Biochemist: The target is the lysozyme inhibitor LprI-like N-terminal domain-containing protein from Flavobacteriales.

Target sequence: MKLFYLSIFLLILHSVGAQSRIENGFAMNPDYQPYTNWIDTSYAQCMQNWTTNMEWGACIGEHHQNWSDFMNKEYNELLDLLNEDGKKLLVESQKAWRDNNMAQDDFWNYFGEVKADFFGREGTFGAYMTDLQNTRSRAVELHAYKEAFSYD

Starting minibinder: SQELLDAAEPVFYATGDLKRRYKKTSYRLEDEPDGPKAESDKAELAELAAVIEVLSAIFKGYVDAMVAERQ

Computed backbone of the complex, before any changes:
Amino acid sequence: MKLFYLSIFLLILHSVGAQSRIENGFAMNPDYQPYTNWIDTSYAQCMQNWTTNMEWGACIGEHHQNWSDFMNKEYNELLDLLNEDGKKLLVESQKAWRDNNMAQDDFWNYFGEVKADFFGREGTFGAYMTDLQNTRSRAVELHAYKEAFSYD
Amino acid sequence: SQELLDAAEPVFYATGDLKRRYKKTSYRLEDEPDGPKAESDKAELAELAAVIEVLSAIFKGYVDAMVAERQ
């Protein structure tokens, strides 16, 4: 029980830490609320209703796609708001994110191969969950930039 | 049911593998949109998208059936 709560606490700290750096940069106001949208609501409802690992996998896959689509939409809309110097910097930033995302995916595949006995099928779902979380984090970051550049 | 779960698993993993290939090829095309592989990358993305769509629909059908059994 205590180790389980510690594990949940560590996962929360990692997610809050990465997302909090970006959101704290935009919201040093103590009234700031973390961004959420319909994808978060849909995901929570989907995750409440599964009884098999394939239903769990379906939730992850569907919402990874939704966050990827949202990320790409926000990226393209943000590009349209930027001058040429800003566009160049954003293109380079997104390329760096994509390169890191692929490197992490490659490492997870290597890790799953050489440590298959340790992770089994749960390792595969862990990798998919991590990619979902990272994709969401980038999408939310791009949304925050777009909202900032959209103001008068 | 176990029959639905056993049928869904290979489709799920195959779909995941194809999505990873799609992502790699998509990023390569974005990096070199006018490169020597650009046309073959576009063709590969189209083929992968078509197969992923079919497998995703099959997988969704199995998941929907699992949900229906529960209700």
């Amino acid at each position: 029980m205590k180790l389980f709560y510690l594990s949940i606490f560590l996962l929360i700290l990692h997610s809050v830490g990465a997302q909090s750096r970006i959101e704290n940069g935009f919201a040093m106001n103590p009234d700031y609320q973390p961004y959420t949208n319909w994808i978060d609501t849909s995901y929570a409802q989907c995750m409440q209703n599964w009884t098999t690992n394939m239903e769990w996998g379906a939730c992850i896959g569907e919402h990874h796609q939704n966050w990827s689509d949202f990320m790409n939409k926000e990226y393209n809309e943000l590009l349209d708001l930027l001058n040429e110097d800003g566009k160049k910097l954003l293109v380079e930033s997104q390329k760096a994110w994509r390169d890191n995302n692929m490197a992490q995916d490659d490492f997870w595949n290597y890790f799953g191969e050489v440590k298959a006995d340790f992770f089994g099928r749960e390792g595969t779902f862990g990798a998919y969950m991590t990619d979902l979380q990272n994709t969401r984090s980038r999408a939310v970051e791009l949304h925050a930039y777009k909202e900032a550049f959209s103001y008068d | 049911s176990q029959e639905l779960l056993d049928a869904a698993e290979p489709v799920f993993y195959a779909t995941g593998d194809l999505k990873r290939r799609y992502k790699k090829t998509s990023y390569r095309l974005e990096d070199e949109p006018d490169g020597p592989k650009a046309e073959s990358d576009k063709a590969e993305l189209a083929e992968l998208a078509a197969v992923i769509e079919v497998l995703s629909a099959i997988f969704k059908g199995y998941v929907d059936a699992m949900v229906a059994e529960r209700q």

Structural biologist: All structures and binding effects here are computed predictions, so experiments might show something different.

Biochemist: What happens to the binder with glycine in place of Lys19, glutamate in place of Asp31 and leucine in place of Arg70?

Structural biologist: That mutant is expected to reduce affinity greatly. Lys19 only grazes the target, and Glu31 keeps the salt bridges to the target's Lys95 and Arg98. Leu70, however, gives up a salt bridge to target Glu55 and a hydrogen bond to the Asn49 backbone. Glycine may also loosen the first helix, but the swaps can't be separated.

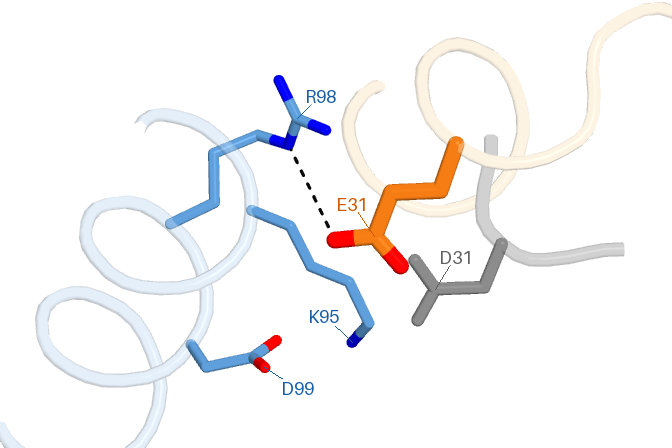
Glutamate (orange) in place of Asp31 (gray), with target Lys95, Arg98 and Asp99 (blue). The close-ups each come from a single predicted structure, whose polar contacts are dashed; the discussion ignores those that don't recur across predictions.

Biochemist: What about histidine in place of Phe12, phenylalanine in place of Tyr13 and leucine in place of Phe59?

Structural biologist: They are expected to reduce affinity sharply, and no reliable binding arrangement emerges. Originally, Phe12 lies against the target's Met54, Gly57, Phe125 and Tyr128, Tyr13 against its Arg121 and Thr124, and Phe59 against its Met54 and Ala58. Smaller or more polar side chains may cover this largely hydrophobic patch poorly.

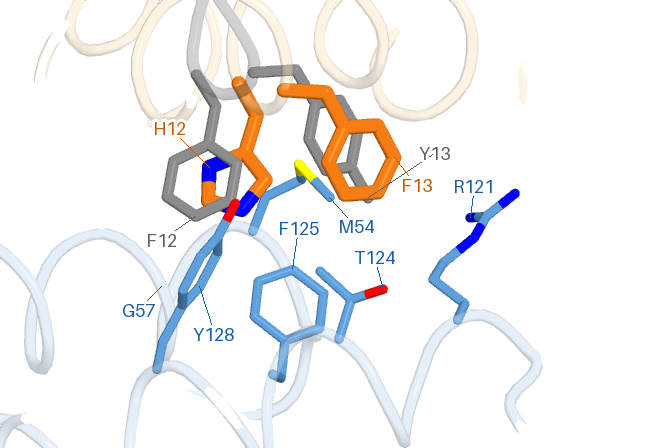
Histidine in place of Phe12 and phenylalanine in place of Tyr13, with target Met54, Arg121, Phe125 and Tyr128.

Biochemist: And histidine in place of Val63, in the second helix?

Structural biologist: This swap is expected to reduce affinity. Valine nestles against the target's Glu55 and Ala58, whereas histidine only brushes Glu55, and the binder's Met66 loses its packing too. A polar ring probably fits worse than a compact aliphatic group.

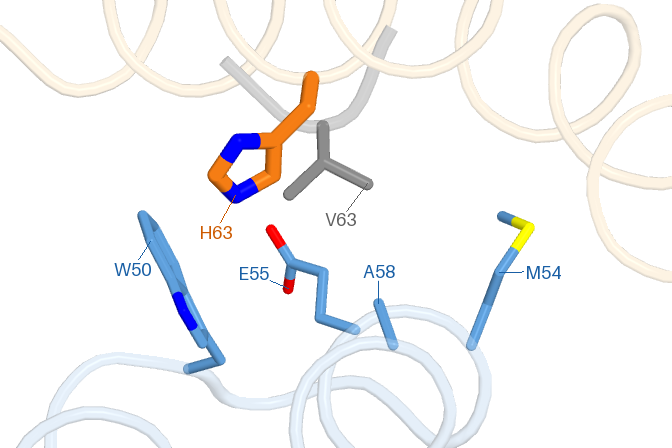
Histidine in place of Val63, with target Trp50, Met54, Glu55 and Ala58.

Biochemist: Suppose we have leucine in place of Glu9, tyrosine in place of Phe12 and arginine in place of Lys24?

Structural biologist: The combination is expected to reduce affinity. Tyr12 and Arg24 keep their predecessors' partners. Leu9 touches the target's Met54 and Arg121 but cannot form glutamate's salt bridge to that arginine. The missing charge could matter, as could a new hydroxyl in a hydrophobic patch.

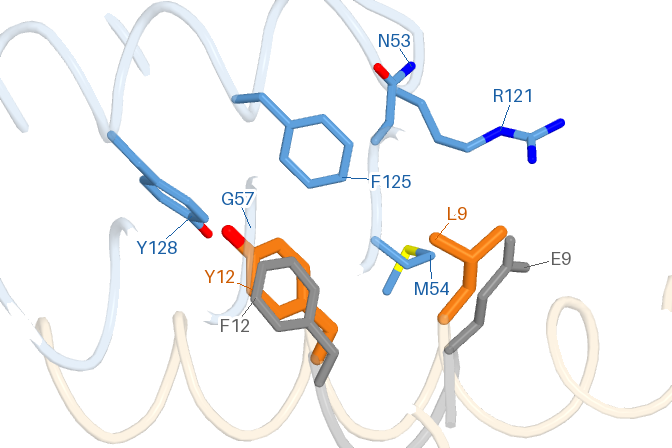
Tyrosine in place of Phe12 and leucine in place of Glu9, with target Met54, Arg121, Phe125 and Tyr128.

Biochemist: How does leucine in place of Ala8 fare?

Structural biologist: Alone, it is expected to reduce affinity substantially. Alanine rests on the target's Met54; leucine makes no lasting contact, and the binder's Met66 comes away from target Met54 and Glu55. There seems to be room only for something small.

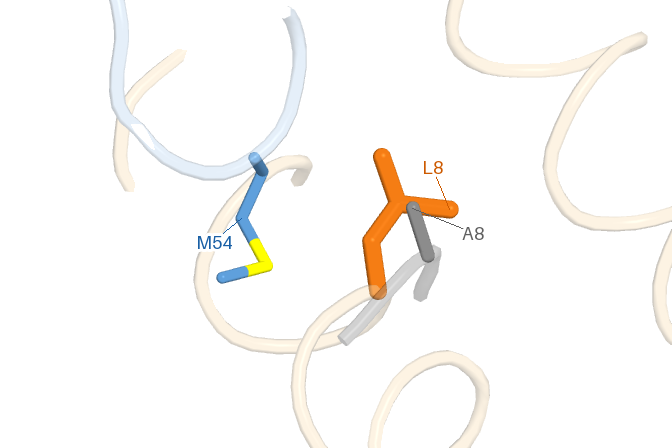
Leucine in place of Ala8, with target Met54.

Biochemist: What of glutamine in place of Tyr13, methionine in place of Lys24 and aspartate in place of Tyr27?

Structural biologist: These are expected to reduce affinity severely, leaving the binder's placement uncertain. They remove Tyr13's ring, Lys24's salt bridge to target Asp106, and the ring that Tyr27 lays across target Arg98 and Met102. Any of those losses could contribute, so we keep the starting sequence.

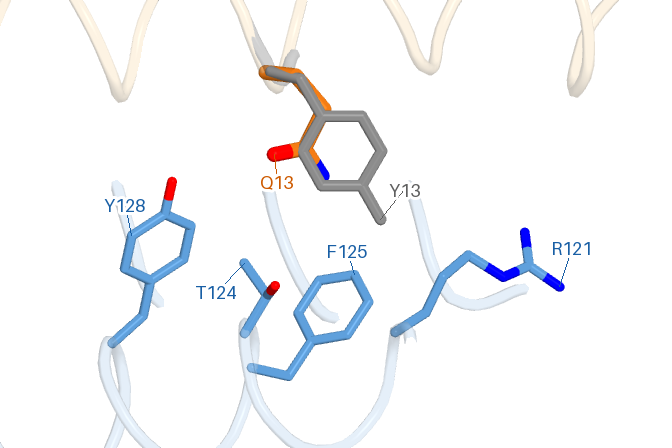
Glutamine in place of Tyr13, overlaid on the earlier design's pose, with target Arg121, Thr124, Phe125 and Tyr128.

Biochemist: And tyrosine in place of Arg20, in the first helix?

Structural biologist: That is expected to enhance affinity, and it becomes the working design. Arginine lies against the target's Asp105 and Asn109 without a salt bridge. Tyrosine keeps those contacts, reaches target Met102 and hydrogen-bonds to Asp106. A ring tipped with a hydroxyl appears to suit this mix of greasy and acidic neighbours.

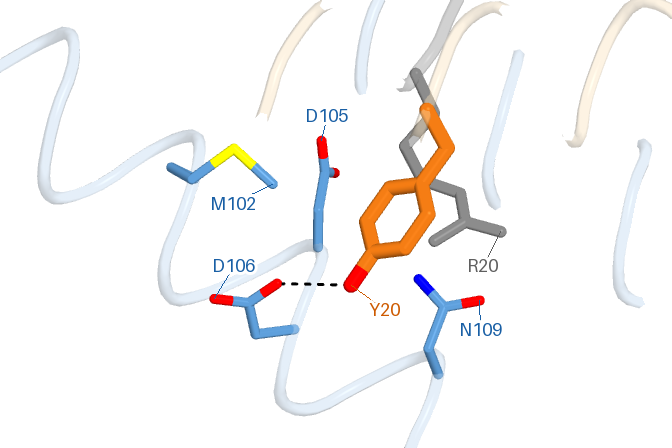
Tyrosine in place of Arg20, with target Met102, Asp105, Asp106 and Asn109.

Biochemist: What does isoleucine in place of Val67 do?

Structural biologist: It is expected to leave affinity about the same. Both side chains touch the target's Trp50, and the extra carbon finds no new partner. Valine stays.

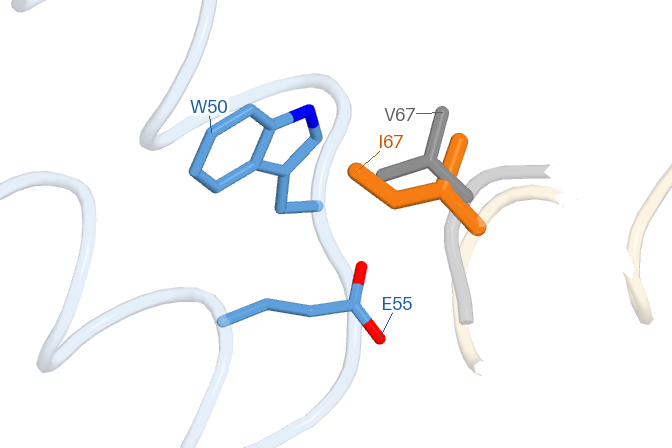
Isoleucine in place of Val67, with target Trp50 and Glu55.

Biochemist: How about phenylalanine in place of Leu5?

Structural biologist: The swap is expected to reduce affinity. Like leucine, the ring contacts the target's Thr52 and Met54, and it also reaches Arg121. That arginine pairs with the binder's Glu9 but loses touch with its Tyr13. These contacts don't clearly explain the decline.

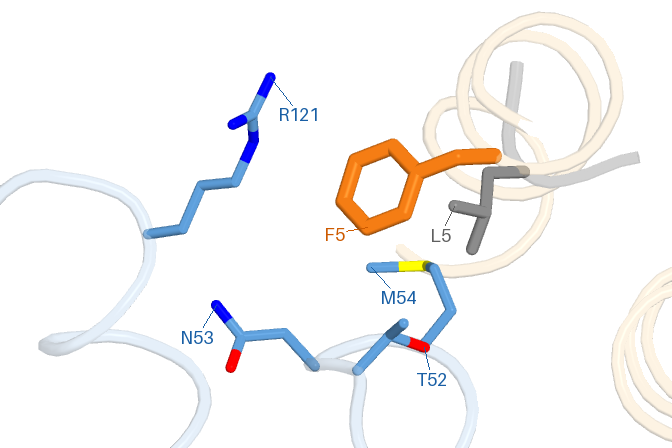
Phenylalanine in place of Leu5, with target Thr52, Asn53, Met54 and Arg121.

Biochemist: Take phenylalanine in place of Tyr13, tryptophan in place of Tyr20 and valine in place of Phe59. What then?

Structural biologist: Together they are expected to reduce affinity greatly. Phe13 trades the target's Arg121 for its Phe125. Trp20 hydrogen-bonds to target Asp105 but abandons Met102, Asp106 and Asn109. Val59 no longer reaches target Met54 or Ala58, so both helices may be losing their grip.

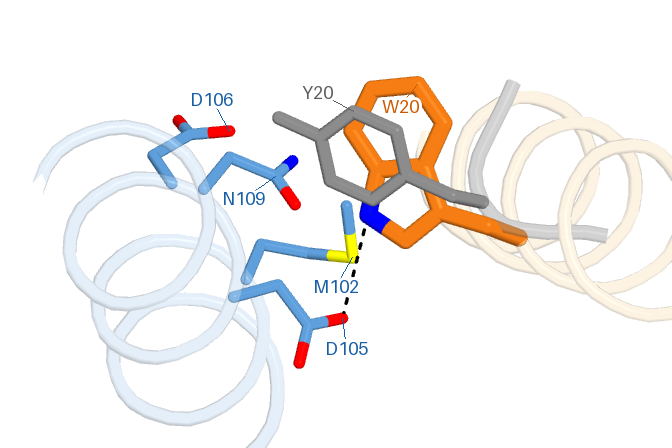
Tryptophan in place of Tyr20, with target Met102, Asp105, Asp106 and Asn109.

Biochemist: And lysine in place of Leu5, tyrosine in place of Phe12 and aspartate in place of Lys23?

Structural biologist: That mutant is expected to reduce affinity by a wide margin. Tyr12 keeps the same neighbours, but Lys5 loses leucine's packing and brings positive charge near the target's Arg121. Asp23 forfeits lysine's hydrogen bond to target Asn101 and salt bridges to Asp105 and Asp131. Both new charges look mismatched to their surroundings.

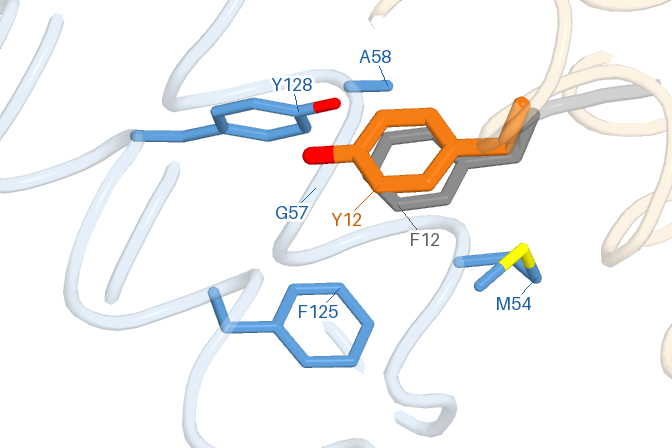
Tyrosine in place of Phe12, with target Met54, Gly57, Ala58, Phe125 and Tyr128.

Biochemist: What comes of isoleucine in place of Ala8, histidine in place of Tyr20 and lysine in place of Arg70?

Structural biologist: The set is expected to reduce affinity steeply. Ile8 hardly meets the target's Met54, echoing leucine there. His20 keeps the hydrogen bond to target Asp106 but loses Met102 and Asn109. Lys70 preserves the salt bridge to target Glu55, which makes the other swaps likelier causes.

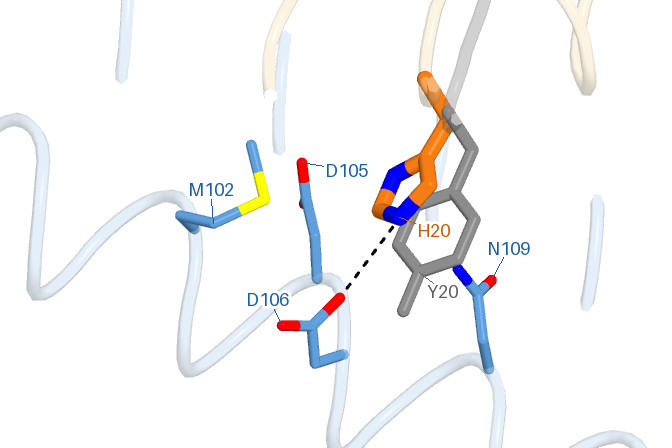
Histidine in place of Tyr20, with target Met102, Asp105, Asp106 and Asn109.

Biochemist: What about phenylalanine in place of Glu9, phenylalanine in place of Tyr27 and lysine in place of Glu30?

Structural biologist: They are expected to reduce affinity. Phe9 adds packing against the target's Arg121 and Phe125, and Phe27 keeps tyrosine's contacts. But Lys30 cannot form glutamate's salt bridge to target Arg98, and the binder's Asp31 loses its bridge to target Lys95. Those losses may outweigh the added packing.

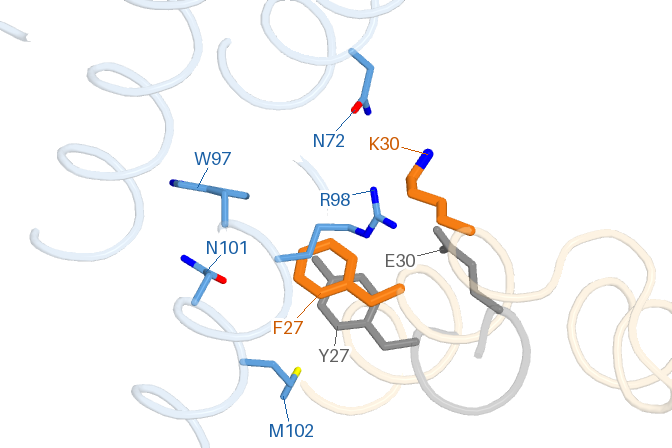
Phenylalanine in place of Tyr27 and lysine in place of Glu30, with target Trp97, Arg98, Asn101 and Met102.

Biochemist: And asparagine in place of Tyr20, proline in place of Lys24 and histidine in place of Phe59?

Structural biologist: This trio is expected to reduce affinity. Asn20 loses tyrosine's partners and just skims the target's Tyr128. Pro24 drops the salt bridge to target Asp106 and may strain the helix. His59 keeps its packing and adds a hydrogen bond to the target's Met54 backbone, apparently too little to compensate.

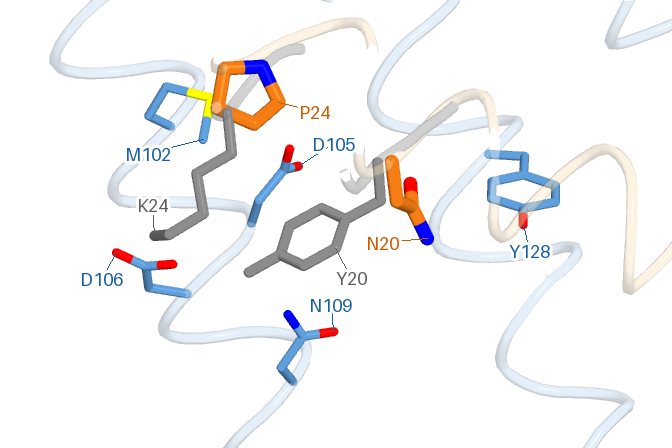
Asparagine in place of Tyr20 and proline in place of Lys24, with target Met102, Asp106, Asn109 and Tyr128.

Biochemist: How about glutamate in place of Leu5, isoleucine in place of Thr25 and isoleucine in place of Met66?

Structural biologist: The mutant is expected to enhance affinity, and all three swaps enter the working design. Glu5 retains leucine's packing while hydrogen-bonding to the target's Thr52 and Met54 backbone. Ile66 keeps target Glu55 but releases Met54, and position 25 stays off the interface. The binder's Glu9 also regains its salt bridge to target Arg121. Glu5's hydrogen bonds are a plausible cause, though no mutant isolates them.

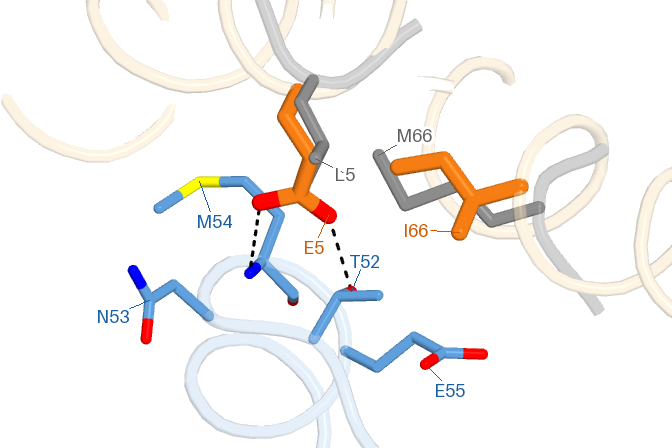
Glutamate in place of Leu5 and isoleucine in place of Met66, with target Thr52, Asn53, Met54 and Glu55.

Biochemist: In that background, what does isoleucine in place of Val67 do?

Structural biologist: Affinity is again expected to stay essentially unchanged. Either residue lies against the target's Trp50 and Glu55, so the working design keeps valine.

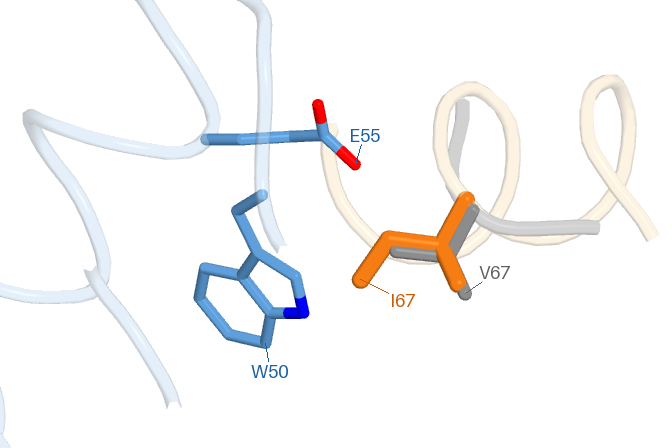
Isoleucine in place of Val67, with target Trp50 and Glu55.

Biochemist: And phenylalanine in place of Ile66?

Structural biologist: That is expected to reduce affinity considerably. The ring keeps the target's Glu55 and gains Met54, but the binder's Glu5 loses its packing and backbone hydrogen bond with that methionine, and its Val63 leaves target Ala58. The rigid bulk probably disturbs the neighbouring fit.

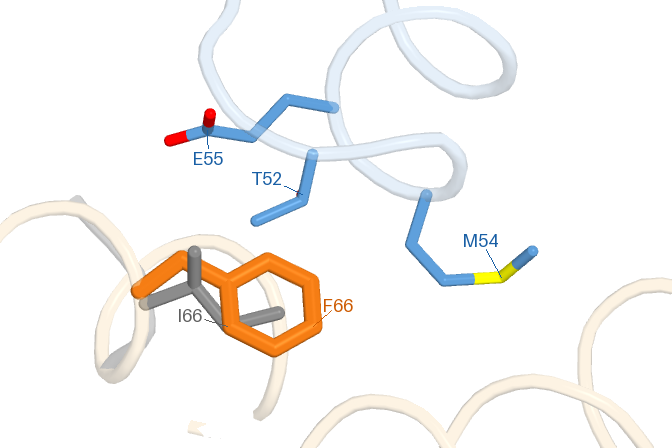
Phenylalanine in place of Ile66, with target Thr52, Met54 and Glu55.

Biochemist: Which design comes out best overall?

Structural biologist: The one carrying Glu5, Tyr20, Ile25 and Ile66. These swaps together are expected to enhance affinity greatly over the start, and the interface is predicted with confidence.

Final sequence: SQELEDAAEPVFYATGDLKYRYKKISYRLEDEPDGPKAESDKAELAELAAVIEVLSAIFKGYVDAIVAERQ

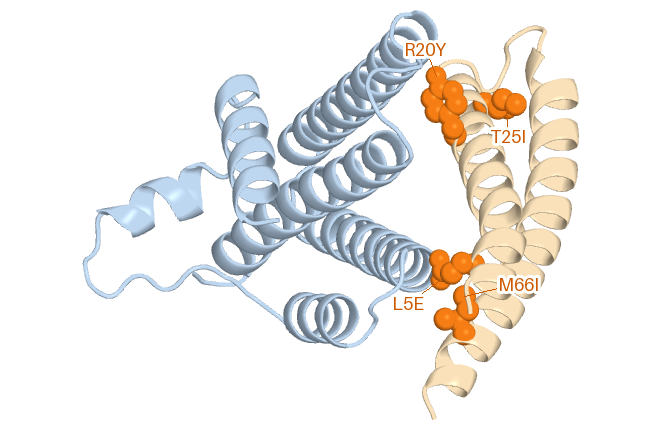
The final complex, with the target pale blue, the binder pale orange and side chains that differ from the start as orange spheres.

Biochemist: So what does this target want from a binder?

Structural biologist: The predictions favor a close fit around the target's Met54: a small Ala8, aromatic Phe12 and Phe59, and Glu5 positioned for hydrogen bonds. Nearby, they favor aliphatic residues at binder positions 63, 66 and 67, with valine or isoleucine equally acceptable at 67. Around target Met102, Tyr20 supplies both packing and hydrogen bonding, while Tyr27 adds another ring.

They also favor complementary charges: the binder's Lys23 and Lys24 by the target's aspartates, Glu30 and Asp31 by its Arg98, Glu9 by its Arg121, and Arg70 by its Glu55. That evidence is less direct, since those positions change only alongside others. Avoid extra bulk at position 8, phenylalanine at 5 or 66, histidine at 63, and charge reversals that break salt bridges.